# Recognition of an Alistipes thioredoxin by a minibinder

The target was a thioredoxin from the bacterium Alistipes. Its binding site comprised a cysteine-bearing loop, a second loop presenting a tryptophan, and neighboring helices with aromatic and acidic side chains.

Target sequence: MKRLLLLTVAAAFVACGQKPAGNSVDSIRSSDGVEVLSFHAKKRCPTCIAIENLTREVVEADFAAQLADSSLVFRVVNISEEEALADKYEVTWSSLLVIRHRKGAERVTDLTESAFANARTNPEKFKAELRAAIRKQLDR

Starting binder, 63 residues with three helices: SKEEIRELADKIVQYLDYYAYKRGRSGNHKKTFNKMSDEELEIQLEQLIKVYNREKRKEKKKQ

Co-folded model of the target and the binder:
């Protein structure tokens, strides 16, 4: 991310100073959009696996169009391999975040507590809450 | 033992939330901790200890 002019319009210097060139079609074409991050520790528990699988299910079933045009990106992150990313979002252990990127600004919704409460015991409630959180971030 | 693991994890999450508060941030470790089973805490413990040690080193450098 460029520092100085980064706060201005993406068109100022194409997509908020990120380099879209050289990226595959599945990467975000601009910095704007919604990013769903499922973080896990090196050692995985059944609940963090369930969170990842249910989240993948929701994004692929209910947000296929947004995945296709890259307005929504789903990433599974091993904290031990991406410590800088985890530190940026103050992630210490298994977490689920839904992040809206708009003009360099970020709006973070942290679903971690809800995910641990519901992913294994009430998966339909978890999926409904996740679906709603993603829709809200997409609309705003 | 499982009790010892939960007690250790509880102390660590309290530490992390306290220092988040001192830095002007929201600390939510305790809320998530309360939703974890003993099995989940045991698996997460290695990661939690790693973060605890890193945070302690940061506080020592500020002194």
């Amino acid at each position: 991310m460029k520092r100085l002019l980064l706060l201005t319009v993406a068109a100022a210097f194409v997509a908020c100073g990120q380099k879209p060139a050289g990226n595959s079609v599945d990467s975000i074409r601009s910095s704007d959009g919604v990013e769903v991050l499922s973080f896990h520790a090196k050692k995985r528990c059944p609940t963090c696996i369930a969170i990842e699988n249910l989240t993948r299910e929701v994004v692929e079933a209910d947000f296929a169009a947004q995945l296709a045009d890259s307005s929504l990106v789903f990433r599974v992150v091993n904290i031990s391999e991406e410590e800088a990313l985890a530190d940026k979002y103050e992630v210490t252990w298994s977490s689920l975040l839904v992040i809206r990127h708009r003009k360099g600004a970020e709006r973070v919704t942290d679903l971690t507590e809800s995910a641990f409460a519901n992913a294994r015991t009430n998966p339909e409630k978890f999926k409904a809450e996740l679906r709603a959180a993603i829709r809200k971030q997409l609309d705003r | 033992s499982k009790e010892e693991i939960r007690e250790l994890a509880d102390k660590i999450v309290q530490y992390l939330d306290y220092y988040a508060y001192k830095r002007g941030r929201s600390g939510n470790h305790k809320k998530t901790f309360n939703k974890m089973s003993d099995e989940e805490l045991e698996i997460q413990l290695e990661q939690l200890i790693k973060v605890y040690n890193r945070e302690k080193r940061k506080e020592k450098k500020k002194q």

All structures and outcomes here, whether gains, losses or ties, were estimated by computation rather than measured. Each trial modified the current lead, the best design up to that point.

## The tryptophan loop and its surroundings

The first trial changed binder glutamate 39 to isoleucine, glutamate 40 to isoleucine and glutamine 44 to tyrosine, all in helix 3. Glu39 had grazed target Pro46 and Arg120, Glu40 had hydrogen-bonded to Thr47 and touched Phe116, and Gln44 had rested on Trp93 while bonding to Ser94. The predicted loss was large, and no reliable binding arrangement emerged. Removing polar contacts may have contributed, but no single replacement could be blamed.

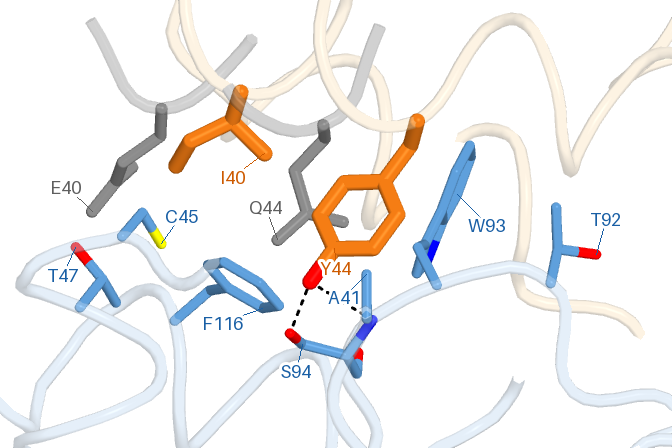
Binder glutamine 44 to tyrosine and glutamate 40 to isoleucine, with old side chains gray, new ones orange, and target residues including Thr47, Trp93 and Ser94 blue. Each close-up shows one of several predicted models, with close polar atoms joined by dashes; the text counts only contacts that most of the models share.

Next came binder histidine 29 to tryptophan, lysine 35 to asparagine and arginine 54 to lysine. In helix 2, His29 had hydrogen-bonded to target Thr92, and Lys35 had lain against Glu113, Phe116 and Ala117. In helix 3, Arg54 had formed a salt bridge with target Asp87. The variant ranked far lower, and its placement was too uncertain to reveal why.

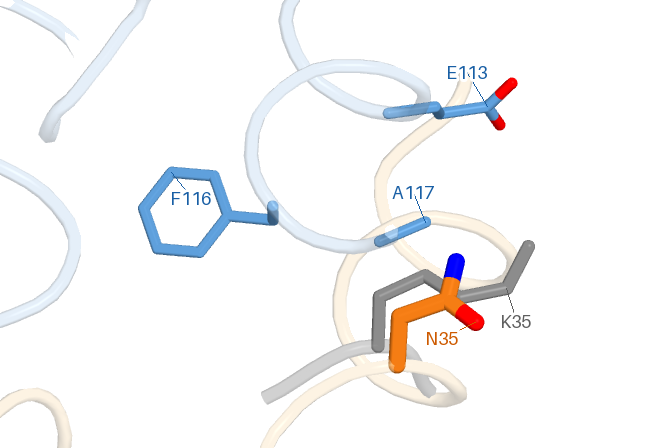
Binder lysine 35 to asparagine, beside target Glu113, Phe116 and Ala117.

Valine 13 to glutamate, in binder helix 1, altered a residue that had leaned on target Trp93. This design underperformed in silico. Glu13 scarcely reached the ring, suggesting that a carboxylate was a poor substitute for nonpolar packing, although polar contacts elsewhere also shifted.

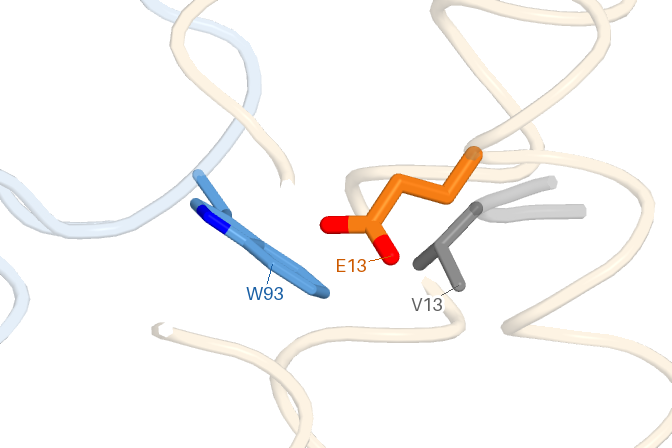
Binder valine 13 to glutamate, near target Trp93.

The fourth trial combined binder histidine 29 to serine, threonine 32 to tyrosine and methionine 36 to valine. His29 had bonded to target Thr92, while Thr32 in helix 2 and Met36 in the following loop had both touched target Trp93 and Phe116. The result was inferior by the score. Ser29 made no lasting contact, Tyr32 met target Trp93, Thr112 and Glu113 but left Phe116, and Val36 kept both partners. Binder Val13 also lost Trp93, and Lys35 lost Phe116, so poorer coverage of the target's rings was a plausible cause.

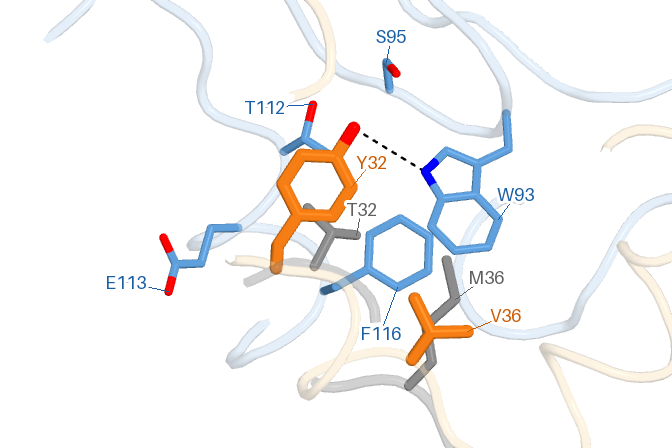
Binder threonine 32 to tyrosine and methionine 36 to valine, around target Trp93 and Phe116.

Three aromatic replacements followed in the binder: histidine 29 to tyrosine, threonine 32 to tryptophan and isoleucine 43 to phenylalanine. His29 had engaged target Thr92, Thr32 had touched Trp93 and Phe116, and Ile43 in helix 3 had met Lys43 and Cys45. Together they were predicted to destabilize the complex greatly. No dependable structure resulted, leaving crowding by the larger rings as a conjecture.

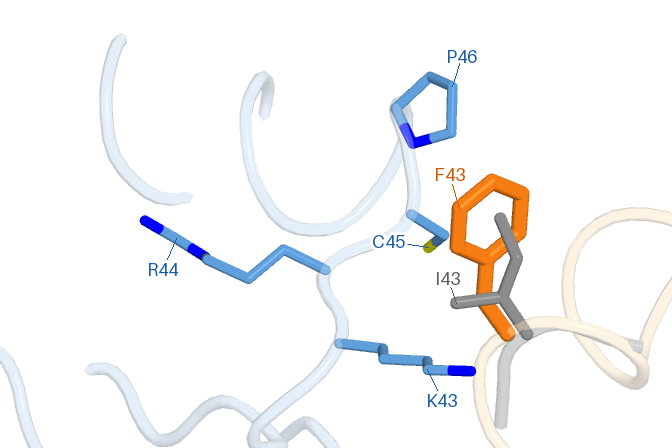
Binder isoleucine 43 to phenylalanine, alongside target Lys43, Arg44, Cys45 and Pro46.

## Helix 3 and the cysteine loop

Lysine 50 to glutamate reversed a binder charge that had paired with target Glu83. The ranking was essentially unchanged, and the starting design remained the current lead. Glu50 found no steady partner, but contacts appeared elsewhere, including binder Arg23 with target Glu90. The original bridge was apparently dispensable or compensated.

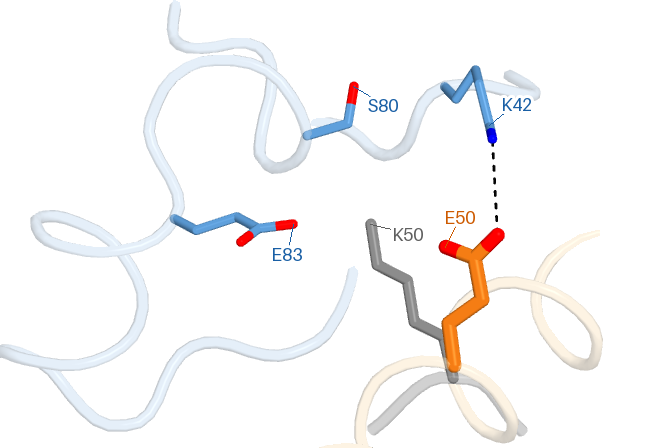
Binder lysine 50 to glutamate, with target Lys42, Ser80 and Glu83.

Binder isoleucine 43 to arginine changed the residue lying on target Lys43 and Cys45. It proved neutral in silico and was not retained. Arg43 kept Cys45 and hydrogen-bonded to the backbone of target Arg44, while binder Gln47 slipped off Trp93. These changes may have offset one another.

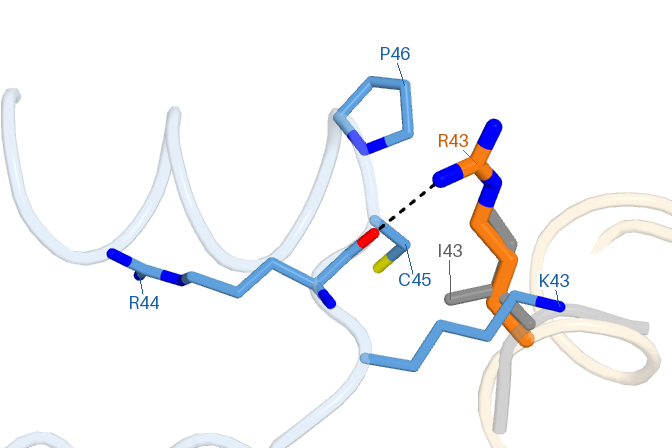
Binder isoleucine 43 to arginine, beside target Lys43, Arg44 and Cys45.

Glutamate 40 to aspartate shortened the binder side chain that had bonded to target Thr47 and touched Phe116. This brought a predicted gain, and the variant became the current lead. Asp40 left Phe116, settled against target Cys45, and hydrogen-bonded to both the side chain and backbone of Thr47. Binder Glu39 and Gln44 gained packing against target Pro46 and Cys45, respectively. The shorter acid probably let helix 3 sit closer to the cysteine loop.

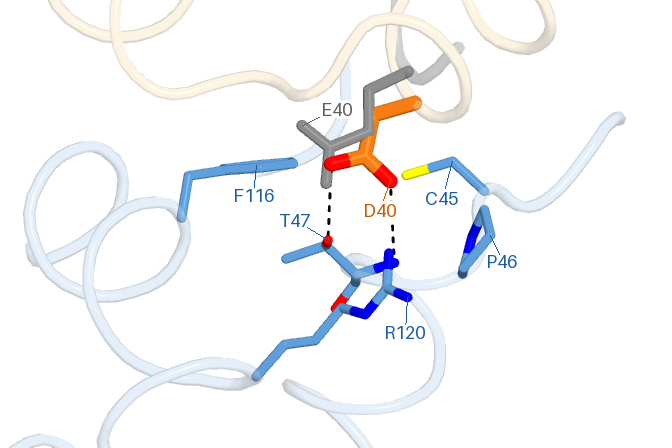
Binder glutamate 40 to aspartate, near target Cys45, Pro46, Thr47 and Phe116.

The ninth trial introduced binder glutamine 44 to aspartate, leucine 48 to methionine and arginine 54 to glycine. Gln44 had touched target Cys45 and Trp93, Leu48 had met Trp93, and Arg54 had paired with Asp87. The design was far inferior by the score. Asp44 kept only Cys45, Met48 stayed on Trp93, and Gly54 had no partner. Binder Thr32 and Met36 also lost Trp93. Reduced ring coverage, the missing bridge and glycine's low helix propensity could all have mattered.

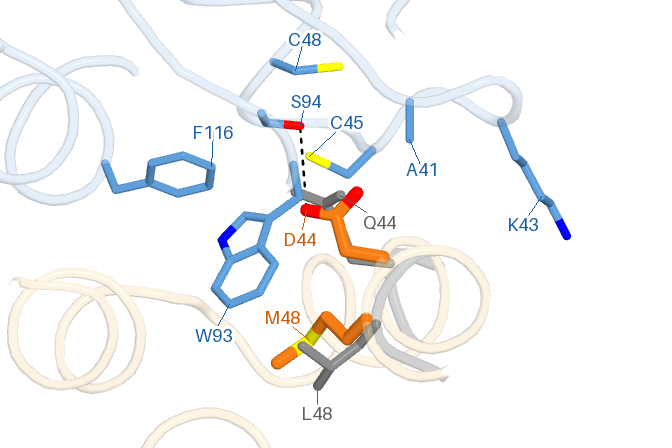
Binder glutamine 44 to aspartate and leucine 48 to methionine, with target Cys45, Trp93 and Ser94.

Binder lysine 35 to isoleucine, isoleucine 43 to valine and glutamine 44 to serine came next. Lys35 had contacted target Glu113, Phe116 and Ala117, Ile43 had met Lys43 and Cys45, and Gln44 had spanned Cys45 and Trp93. The combination ranked lower. Ile35 and Val43 preserved their partners, with Val43 adding target Arg44, but Ser44 lost Cys45. Serine may have been too short to span both loops.

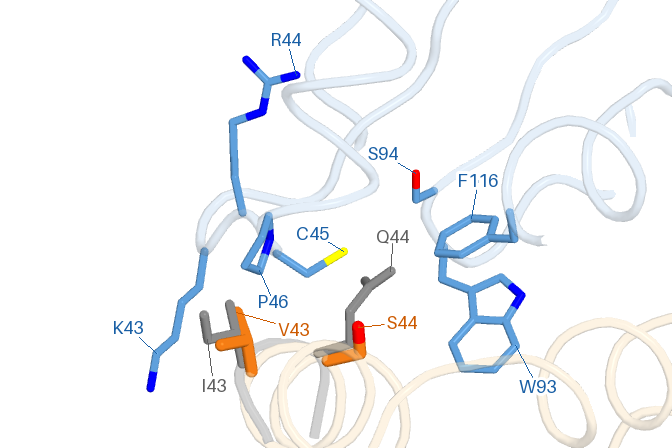
Binder isoleucine 43 to valine and glutamine 44 to serine, near target Arg44, Cys45 and Trp93.

Another trial changed binder glutamate 39 to leucine, leucine 41 to phenylalanine and glutamine 47 to phenylalanine. Glu39 had rested on target Pro46, Leu41 had grazed Trp93, and Gln47 had touched Ala41 and Trp93 while bonding to the Thr92 backbone. A large predicted loss followed. Leu39 kept Pro46, Phe41 made no steady contact, and Phe47 met target Ala41, Ile79 and Thr92. Losing glutamine's hydrogen bond and Trp93 contact was one possible explanation.

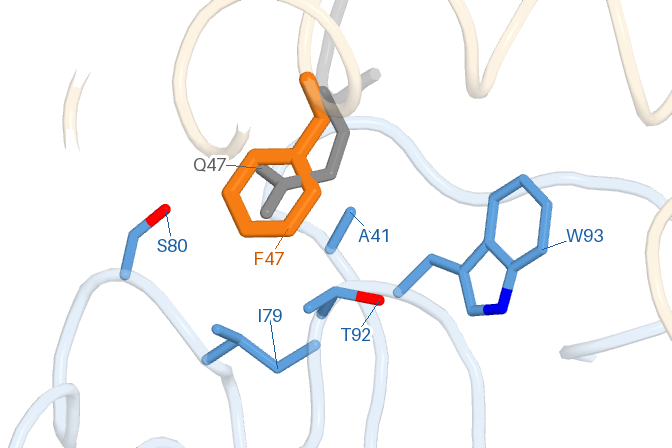
Binder glutamine 47 to phenylalanine, among target Ala41, Ile79, Thr92 and Trp93.

Aspartate 40 to glutamine altered the binder residue that had touched target Cys45 and bonded to Thr47. The variant heavily underperformed in silico. Gln40 resembled the original glutamate, contacting Thr47 and Phe116 without the backbone bond, and its neighbors lost packing along the cysteine loop. Both short reach and negative charge therefore seemed useful here.

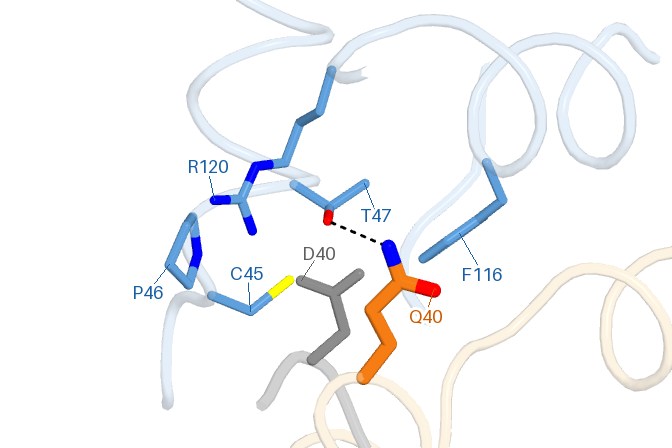
Binder aspartate 40 to glutamine, beside target Cys45, Thr47 and Phe116.

## The rim of the site and Thr92

The thirteenth trial combined binder arginine 25 to tyrosine, leucine 41 to tryptophan and glutamine 44 to glutamate. Arg25, in a loop, had formed a salt bridge with target Glu90, Leu41 had brushed Trp93, and Gln44 had touched Cys45 and Trp93. The design ranked about level and was set aside. Tyr25 touched Glu90 without a bridge, and Trp41 found no partner. Glu44 preserved glutamine's packing and hydrogen-bonded to target Ser94, suggesting that an acid of similar length could fit.

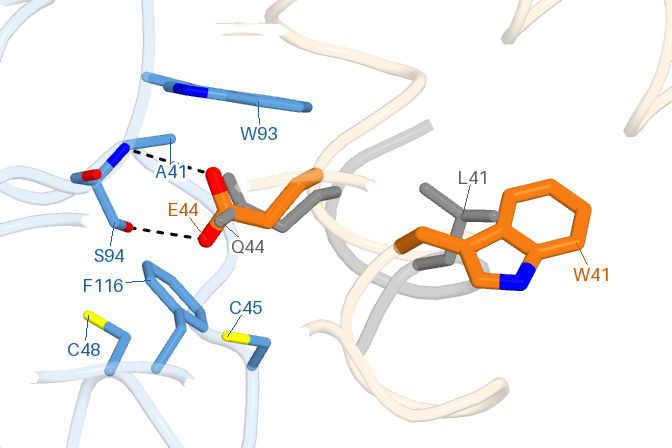
Binder glutamine 44 to glutamate and leucine 41 to tryptophan, with target Cys45, Trp93 and Ser94.

Binder lysine 35 to glutamate was then paired with lysine 58 to arginine. Lys35 had lain against target Glu113, Phe116 and Ala117, whereas Lys58, late in helix 3, had lacked a steady partner. The pair outperformed the current lead in silico and was carried forward. Arg58 formed a salt bridge with target Asp87, while Glu35 kept Phe116 and Ala117 but sat near the like-charged Glu113. The bridge may have outweighed that repulsion, though neither replacement was tested alone.

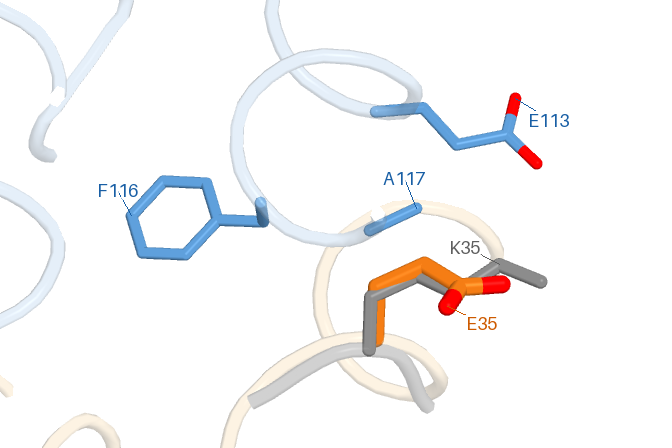
Binder lysine 35 to glutamate, near target Glu113, Phe116 and Ala117.

Serine 37 to glutamate changed a binder loop residue that had only skimmed target Arg120. No appreciable gain or loss was predicted, and the current lead stood. Glu37 remained just as marginal, which probably explained why the complementary charge added little.

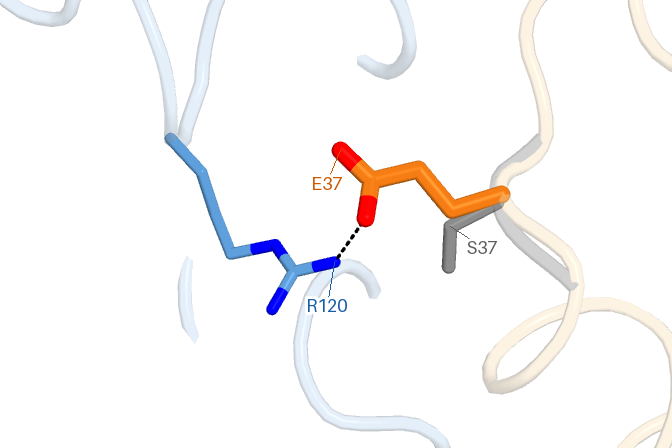
Binder serine 37 to glutamate, beside target Arg120.

The next trial changed binder histidine 29 to threonine and, in helix 3, glutamate 46 to aspartate and valine 51 to threonine. His29 had bonded to target Thr92, Glu46 had paired with Lys43, and Val51 had rested on Thr92. The set was predicted to stabilize the complex and was kept. Thr29 preserved the hydrogen bond and added target Trp93, Thr51 bonded to the Thr92 backbone as binder Gln47 released it, and Asp46 lost its bridge. Compact side chains that both pack and hydrogen-bond may have suited this loop, although individual contributions remained unresolved.

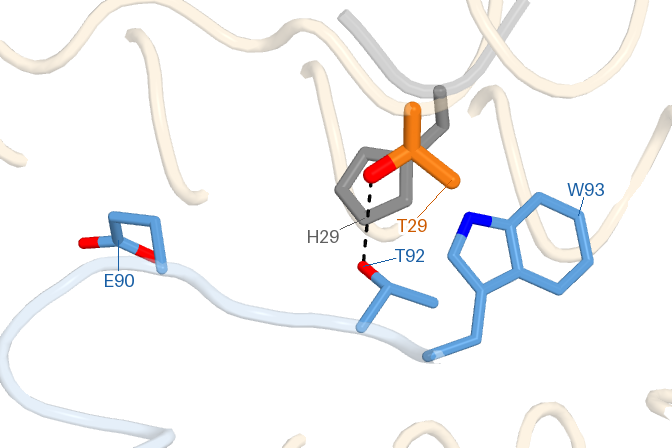
Binder histidine 29 to threonine, with target Glu90, Thr92 and Trp93.

## The interface as a whole

The best design carried Thr29, Glu35, Asp40, Asp46, Thr51 and Arg58. It ranked far higher than the start, and its interface was predicted with confidence.

Final sequence: SKEEIRELADKIVQYLDYYAYKRGRSGNTKKTFNEMSDEDLEIQLDQLIKTYNREKRREKKKQ

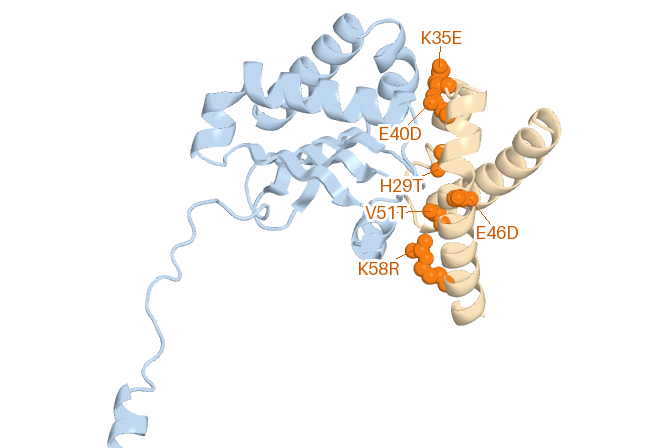
The final complex, with the target pale blue, the binder pale orange, and side chains differing from the start as orange spheres.

The predictions favored a binder that surrounded target Trp93 with nonpolar surface from Val13, Thr32, Met36 and Leu48, with Thr32 and Met36 also covering Phe116. The clearest preference was for aspartate at binder position 40, bonded to target Thr47. Combined trials more tentatively supported glutamine or glutamate at binder position 44, glutamine at 47, threonines at 29 and 51 against target Thr92, and arginines at 54 and 58 facing target Asp87.

The predictions disfavored glutamate at binder position 13 and glutamine at 40. They also ran against combinations that shortened residue 44, replaced Arg54, or put large aromatic rings at 29, 32, 43, 44 or 47.